# Fitting a minibinder to the surface of CbiX

A helix, a short loop and the strand beside them form the surface that this minibinder covers on its target, the cobalamin biosynthesis protein CbiX from Gammaproteobacteria. All structures and binding changes described here are computational predictions, not laboratory observations.

Target sequence: MNILLLIAHGSRREESNLEIESLVKKITSLNNEEFDSVIHGFLEFASPNIEEAIQKCSDMGASSVTILPYFLSAGVHITRDIPEEISKAYAKNPNLKIKIANYFGSRDEIAEILIKTALDIK

Starting binder: QSLIERMKELLALKNAGEKAAEIIAEFWQVSNEEGGELSEEAHELLRKALAARIAYKKKKEEENQ

Here is the predicted structure of the unmutated complex.
Amino acid sequence: MNILLLIAHGSRREESNLEIESLVKKITSLNNEEFDSVIHGFLEFASPNIEEAIQKCSDMGASSVTILPYFLSAGVHITRDIPEEISKAYAKNPNLKIKIANYFGSRDEIAEILIKTALDIK
Amino acid sequence: QSLIERMKELLALKNAGEKAAEIIAEFWQVSNEEGGELSEEAHELLRKALAARIAYKKKKEEENQ
């Protein structure tokens, strides 16, 4: 069982966190052959946190988890905080294969998406 | 220089606890580059780095009490 874990920063503003949950539902509705399940977690301010989300993957019987940081830029969160939190969860689940993908904003395609988004003003 | 060599060098430093965040970050970066398959030795060094980081942060919290 291979799980995609989408990690966002999290917010005290609940509406922002609900947007992440909605995004996971949209990803889940896509026809993909790579991931058996898609779930989310938050670095701060909301549940599940990273440790809780990875434990959920283990409880679901995952053999592999791909973690996708849903961040637009690489700051301290990408370069330090997320790796550290994942390492804590890994230490508690040593049989779980964990991969950390490049953060979403690192894709070259983001430039084209930004132009399309800007042009979609109504 | 290989990931294992860098991890061993940083963990041998007197200030390894301060450097452990760099060690942890580099482990996951190289893991990404290698398709998620790193040696058992690299995983053991990660556990040592995590332990050093936890101890360092606990000591810093006690000093600030």
């Amino acid at each position: 069982m291979n799980i995609l874990l989408l990690i966002a920063h999290g917010s005290r503003r609940e509406e922002s966190n609900l947007e992440i949950e909605s995004l996971v539902k949209k990803i889940t509705s896509l026809n993909n052959e790579e991931f058996d399940s898609v779930i989310h977690g938050f670095l701060e301010f909301a549940s599940p946190n990273i440790e809780e989300a990875i434990q959920k993957c283990s409880d679901m019987g995952a053999s592999s988890v791909t973690i996708l940081p849903y961040f637009l830029s690489a700051g301290v969160h990408i370069t330090r905080d997320i790796p550290e939190e994942i390492s804590k969860a890994y230490a508690k689940n040593p049989n779980l294969k964990i991969k950390i993908a490049n953060y979403f904003g690192s894709r070259d395609e983001i430039a084209e998406i930004l132009i399309k988004t800007a042009l979609d003003i109504k | 220089q290989s990931l294992i060599e860098r991890m061993k060098e940083l963990l041998a430093l007197k200030n390894a606890g301060e450097k452990a965040a760099e060690i942890i970050a580099e482990f996951w970066q190289v893991s990404n580059e290698e398709g998620g398959e790193l040696s058992e030795e690299a995983h053991e060094l990660l556990r040592k780095a995590l332990a050093a980081r936890i101890a360092y942060k606990k000591k810093k919290e006690e000093e600030n009490q």

The target's helix presents Arg80, Pro83, Glu84, Ile86, Ser87, Lys88 and Tyr90, its loop includes Pro94, and its strand offers Lys97 through Ile100. The binder meets them with its second and third helices and their connecting loop. It has 65 residues, so every higher number belongs to the target. Each mutant is made from and compared with the template, the best design so far.

## 1. H43K

What happens when lysine replaces His43 in the binder's third helix?

H43K is expected to enhance affinity and becomes the template. Histidine rests against the target's Tyr90 and hydrogen-bonds to it. Lysine keeps the packing but bonds to the backbone of Pro94, probably helped by its longer reach. Elsewhere, binder Ser31 gains a hydrogen bond to the Ile98 backbone.

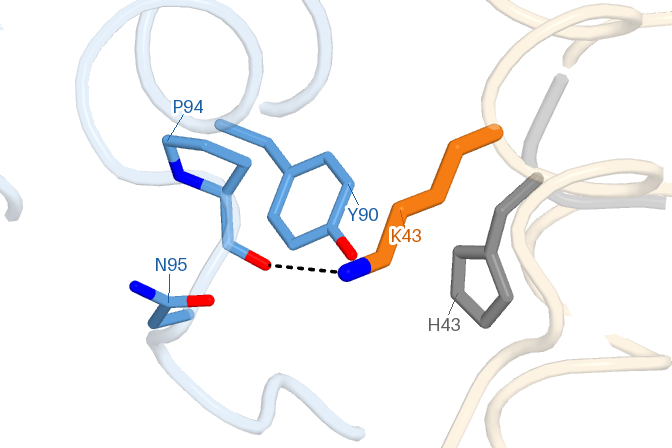
H43K near Tyr90, Pro94 and Asn95, with the old side chain gray, the new one orange and target residues blue. Dashes in these pictures mark polar contacts in a single prediction; only those that persist from model to model count as bonds in the text.

## 2. W28F + S31Y + L50S

How does W28F + S31Y + L50S, spanning both interface helices, fare?

It ranks far worse. In the template, Trp28 lies between the target's helix and strand, Ser31 bonds to Ile98, and Leu50 covers Ser87 and Lys88. The mutant cannot be placed reliably on the target, so its contacts are unknown, and no single mutation can be blamed.

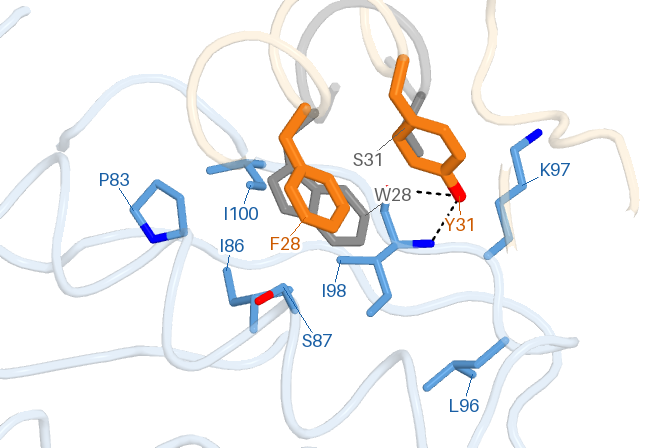
W28F + S31Y with target residues including Pro83, Ile86, Ser87, Ile98 and Ile100.

## 3. A21P + E37D + I54E

What follows from changing both helices and the loop with A21P + E37D + I54E?

The combination ranks better, and all three mutations carry forward. Pro21 touches Arg80 as alanine did, Asp37 preserves the salt bridge to Lys97, and Glu54 brings a like charge near Glu84. Binder Ala25 and Gly35 gain contacts with Pro83 and Lys97 respectively, while Ser31 loses its bond. These mixed changes do not reveal which mutation helps.

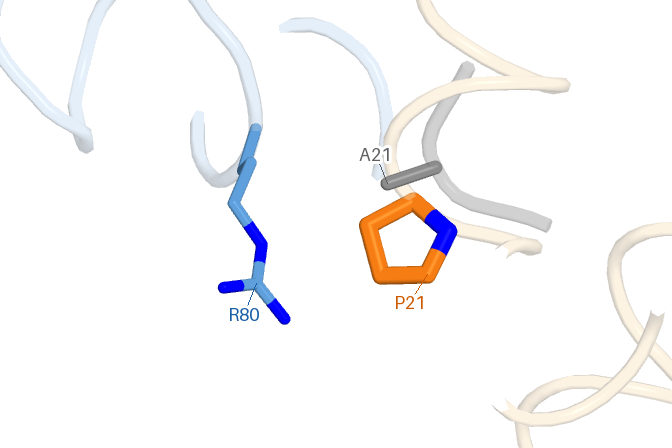
A21P beside the target's Arg80.

## 4. L38P

What does proline do in place of the binder loop's Leu38?

L38P is expected to enhance affinity and is kept. Proline only grazes Tyr90, where leucine packed, but binder Phe27 now meets that ring. Gly36 and Ser31 both gain hydrogen bonds to the Ile98 backbone, although Asp37's salt bridge and the Ala25 and Gly35 contacts disappear. Proline's restricted backbone may shape the loop to suit the target's strand.

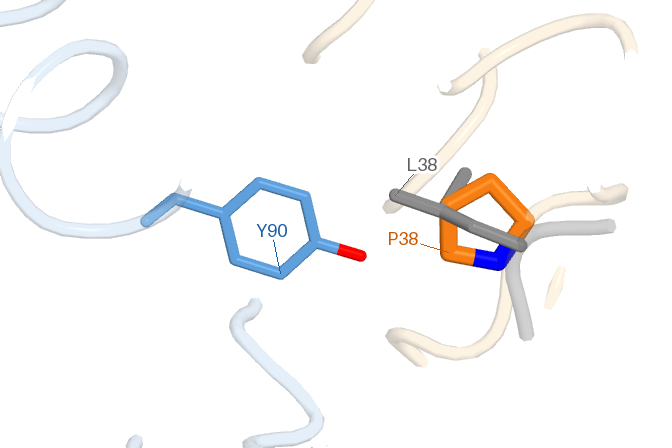
L38P beside the target's Tyr90.

## 5. G36E

How does the loop respond to glutamate in place of Gly36?

G36E ranks worse. Glutamate finds no lasting partner, and the bonds from positions 36 and 31 to Ile98 vanish. Glycine allows backbone angles that other residues resist, which this loop may need.

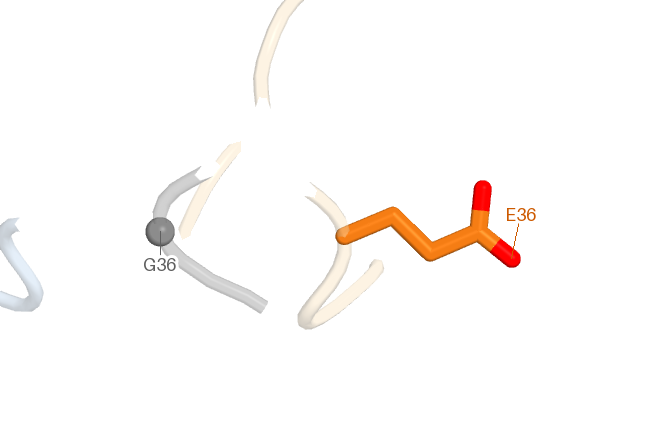
G36E, with the old binder laid onto the new pose and no target residue near enough to draw.

## 6. I24R

What is the effect of arginine at Ile24 in the second helix?

I24R is expected to reduce affinity sharply. Isoleucine sits against Pro83 and Glu84, whereas arginine leaves Pro83 and lies along Glu84 and Ser87. Binder Arg53 also loses its salt bridge to Glu84. The mutation seems to sacrifice a nonpolar fit while disturbing an existing charge pair.

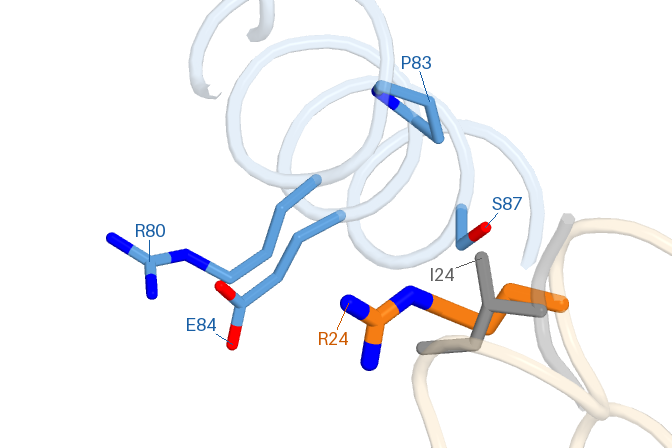
I24R among the target's Arg80, Pro83, Glu84 and Ser87.

## 7. L46T

How does threonine compare with Leu46 in the third helix?

L46T ranks far worse. Leucine spans Ser87 and Tyr90, while the shorter, more polar threonine scarcely reaches Ser87. Lost packing is the likely cost, and a new bond from Trp28 to the Pro83 backbone does not compensate.

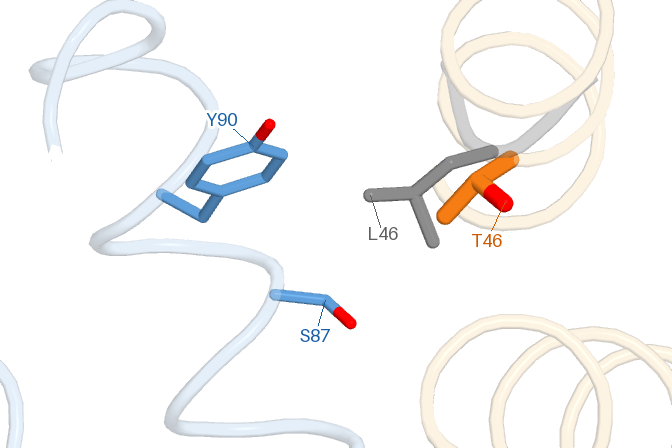
L46T with the target's Ser87 and Tyr90.

## 8. W28F

What does W28F, in the second helix, do alone?

It is expected to reduce affinity greatly. Tryptophan contacts Ile86, Tyr90, Ile98 and Ile100 and hydrogen-bonds to Ser87. Phenylalanine touches Pro83, Ile86, Ser87 and Ile100, but misses Tyr90 and Ile98 and has no ring nitrogen to donate a bond. The site appears to favor the larger indole ring.

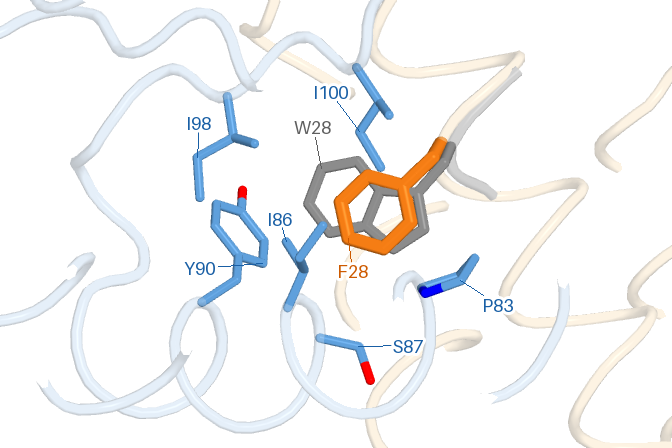
W28F amid the target's Pro83, Ile86, Ser87, Tyr90, Ile98 and Ile100.

## 9. L50K

Where does a mutant with lysine at the third helix's Leu50 rank?

L50K ranks far worse than the template. Lysine stays against Ser87 and bonds to its backbone, but gives up leucine's contact with Lys88, perhaps through charge repulsion. Other contacts along this helix go too: Lys43 with Tyr90, Leu46 with Ser87, and Lys57's salt bridge with Glu84.

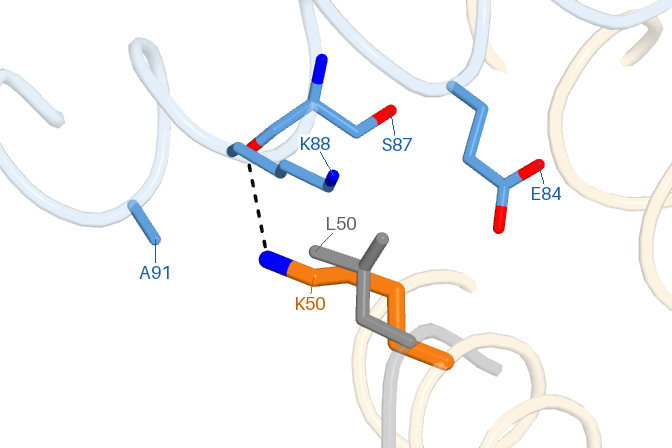
L50K near the target's Glu84, Ser87, Lys88 and Ala91.

## 10. N32F

What comes of exchanging the second helix's Asn32 for phenylalanine?

N32F is expected to reduce affinity. Asparagine touches Lys99 and hydrogen-bonds to the Ile100 backbone. The ring spreads over Lys99, Ile100 and Ala101 but cannot make that bond, and Ser31 and Gly36 both release Ile98. Exposed strand backbone apparently benefits more from polar partners than from added packing.

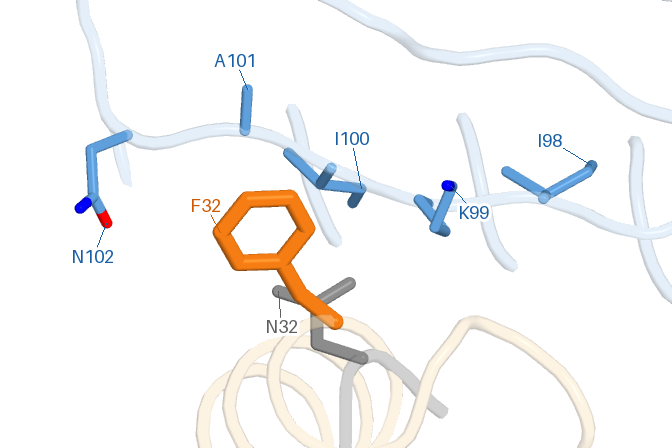
N32F alongside target residues Ile98 through Asn102.

## 11. G36F

How does an aromatic ring fare at loop position 36?

G36F ranks worse. Phenylalanine lies against Lys97 and Lys99, and binder Glu54 gains a salt bridge to Lys88. As with glutamate, however, positions 36 and 31 lose their bonds to Ile98, which plausibly outweighs the gains.

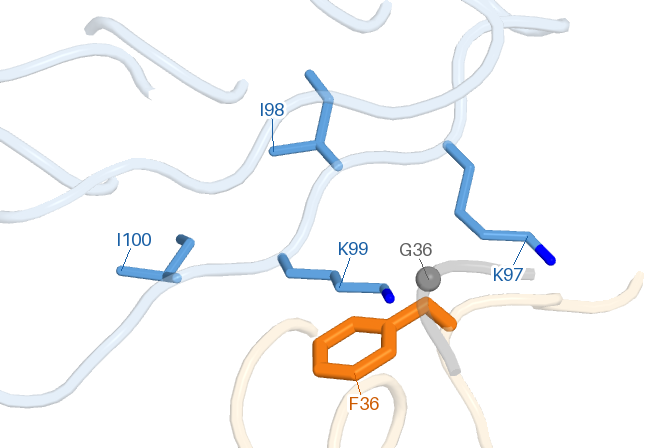
G36F alongside target residues Lys97 through Ile100.

## 12. F27E

What if Phe27 in the second helix becomes glutamate?

F27E ranks far worse. Phenylalanine leans on Tyr90 in the template, but no dependable arrangement emerges for the mutant complex. Trading aromatic packing for a charge is a plausible cause, though there are no new contacts to examine.

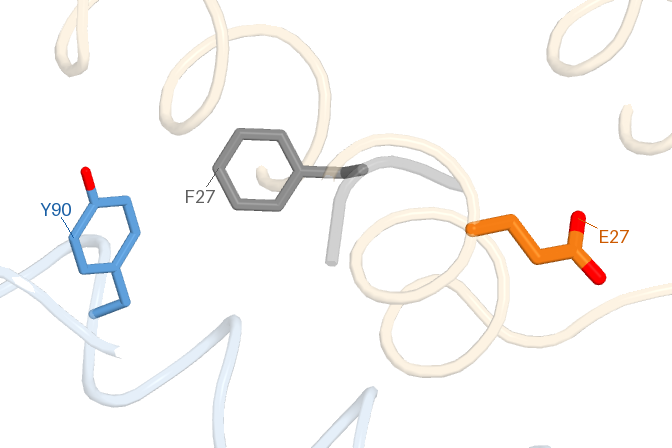
F27E near the target's Tyr90, with the mutant laid onto the template's pose.

## 13. L50Y

How does tyrosine compare with leucine at position 50?

L50Y is expected to reduce affinity substantially. Tyrosine keeps the Lys88 contact but leaves Ser87, and binder Gly36 loses its bond to Ile98. The long, rigid side chain may shift how the binder sits.

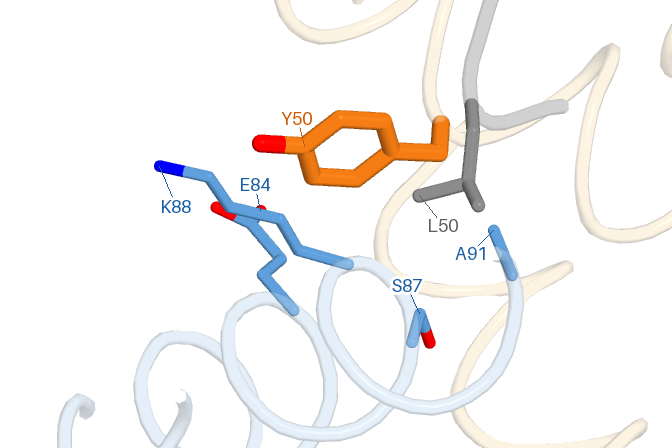
L50Y near the target's Glu84, Ser87, Lys88 and Ala91.

## 14. L50H

What about histidine's smaller ring at the same position?

L50H ranks worse. Histidine touches both Ser87 and Lys88, as leucine does, and Trp28 even gains contacts with Pro83 and Ser87. The contacts do not explain the decline, though a flat, polar ring may fit less closely.

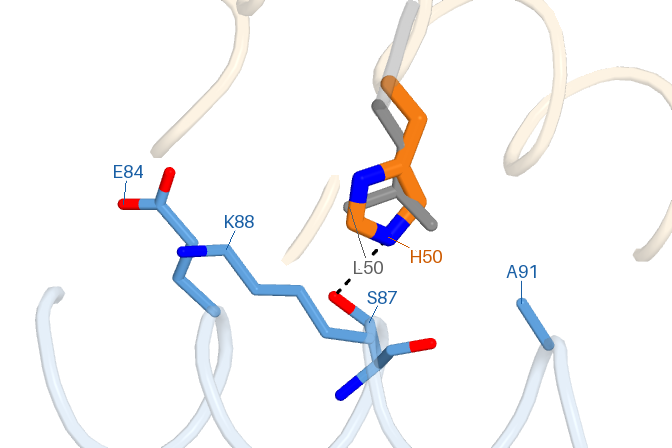
L50H near the target's Glu84, Ser87, Lys88 and Ala91.

## 15. G36T

What does a compact threonine do in place of Gly36?

G36T is expected to reduce affinity. Threonine makes no persistent target contact, and positions 36 and 31 again let go of Ile98. New contacts from Arg53 to Glu84 and Glu54 to Lys88 do not offset this. Such different replacements sharing one loss suggest that glycine's backbone freedom matters.

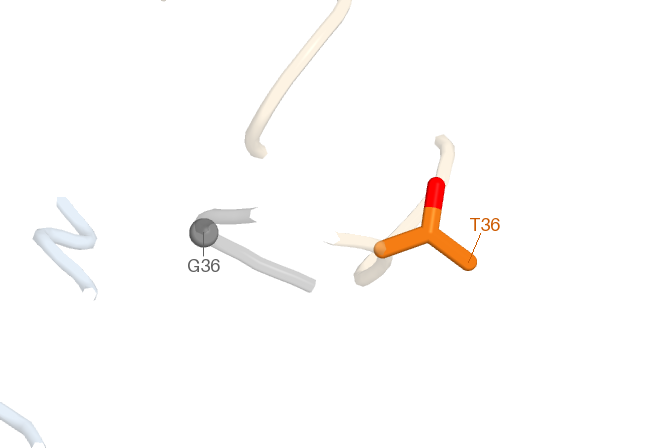
G36T, with the old binder laid onto the new pose and no target residue within drawing range.

## 16. A25L

What happens when the second helix's Ala25 grows into leucine?

A25L ranks better and joins the template. Alanine has no stable target contact in the preceding design, whereas leucine reaches Thr79 and Pro83 with no contacts lost elsewhere. It probably extends the nonpolar patch formed by neighboring Ile24.

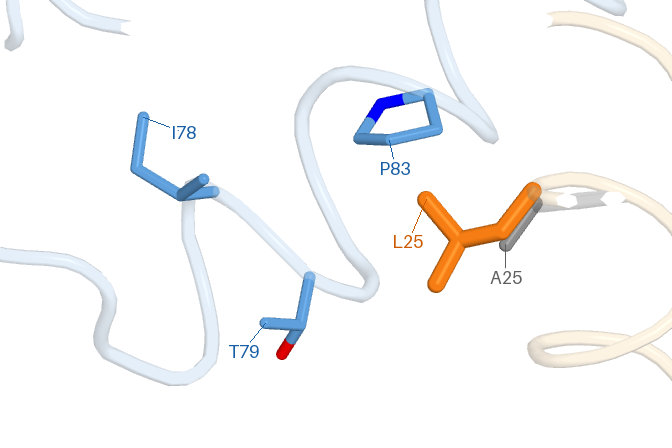
A25L with the target's Ile78, Thr79 and Pro83.

## 17. L50F

On this template, how does phenylalanine serve at position 50?

L50F ranks worse. The ring preserves leucine's contacts with Ser87 and Lys88, but Lys57 loses its salt bridge to Glu84, and Glu54 no longer lies near that residue. Since phenylalanine is also nonpolar, shape seems to matter here.

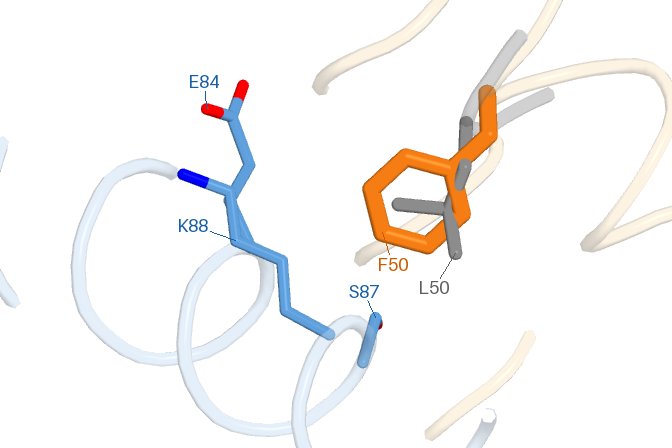
L50F near the target's Glu84, Ser87 and Lys88.

## 18. L50R

What results when arginine takes Leu50's place?

L50R is expected to reduce affinity. Like lysine, arginine keeps Ser87 and loses the positively charged Lys88. Binder Trp28 switches its hydrogen bond from Ser87 to the Pro83 backbone, and Lys43 releases Pro94. Repulsion may contribute, but uncharged replacements also rank worse, pointing to leucine's particular fit.

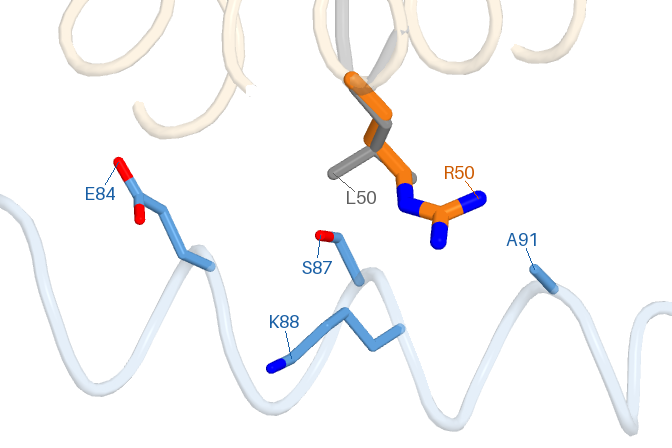
L50R near the target's Glu84, Ser87, Lys88 and Ala91.

## 19. K43H + A51E + I54E revised to valine

How does K43H + A51E + E54V, all in the third helix, compare with the template?

It ranks far worse. His43 hydrogen-bonds to Tyr90 instead of the Pro94 backbone, position 51 still has no lasting target contact, and Val54 removes the like charge near Glu84. The first mutant suggests that restoring histidine contributes, but the three effects cannot be separated here.

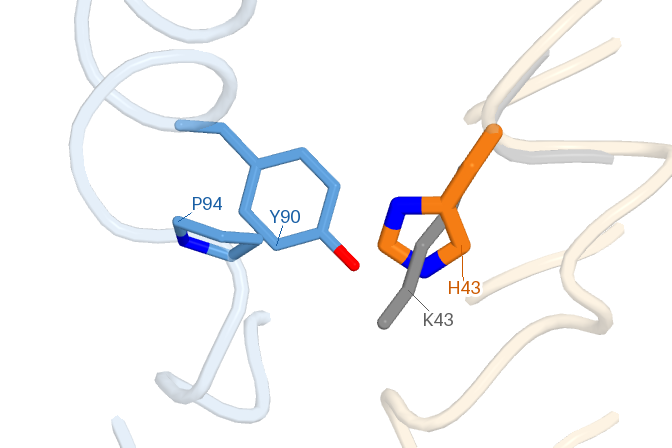
K43H with the target's Tyr90 and Pro94.

## What this surface asks of a binder

The best design is mutant 16, which ranks far better than the start and has a confidently predicted interface. It carries A21P + A25L + E37D + L38P + H43K + I54E.

Final binder: QSLIERMKELLALKNAGEKAPEIILEFWQVSNEEGGDPSEEAKELLRKALAAREAYKKKKEEENQ

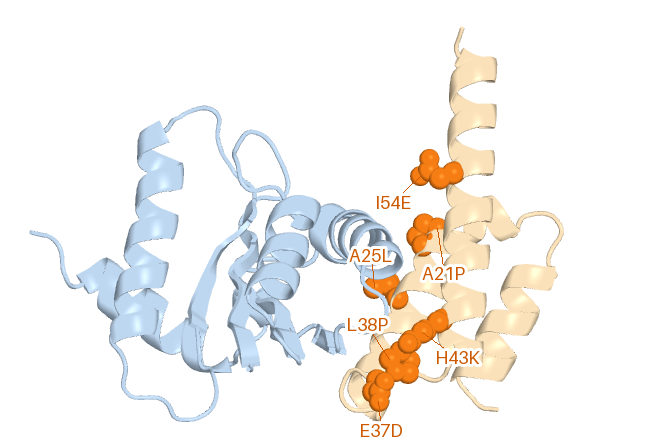
The final complex, with the target pale blue, the binder pale orange and side chains that differ from the start as orange spheres.

The predictions favor a nonpolar center built around binder Trp28, which bridges the target's helix and strand while bonding to Ser87. Around it they favor aliphatic Ile24 and Leu25 over Pro83, aromatic Phe27 against Tyr90, and leucines at 46 and 50 across Ser87, Lys88 and Tyr90.

Along the target's strand and loop, they favor hydrogen bonds to backbone: Ser31 and Gly36 to Ile98, Asn32 to Ile100, and Lys43 to Pro94, with Pro38 probably shaping the binder's loop. Arg53 and Lys57 pair with Glu84, though neither is varied, and the separate values of Pro21, Asp37 and Glu54 remain unresolved.

The predictions argue against shrinking Trp28 or Leu46, putting charges at 24, 27 or 50, placing rings at 32 or 50, and giving position 36 a side chain. Added bulk is favored at position 25, where it reaches more of the target and leaves the existing contacts intact.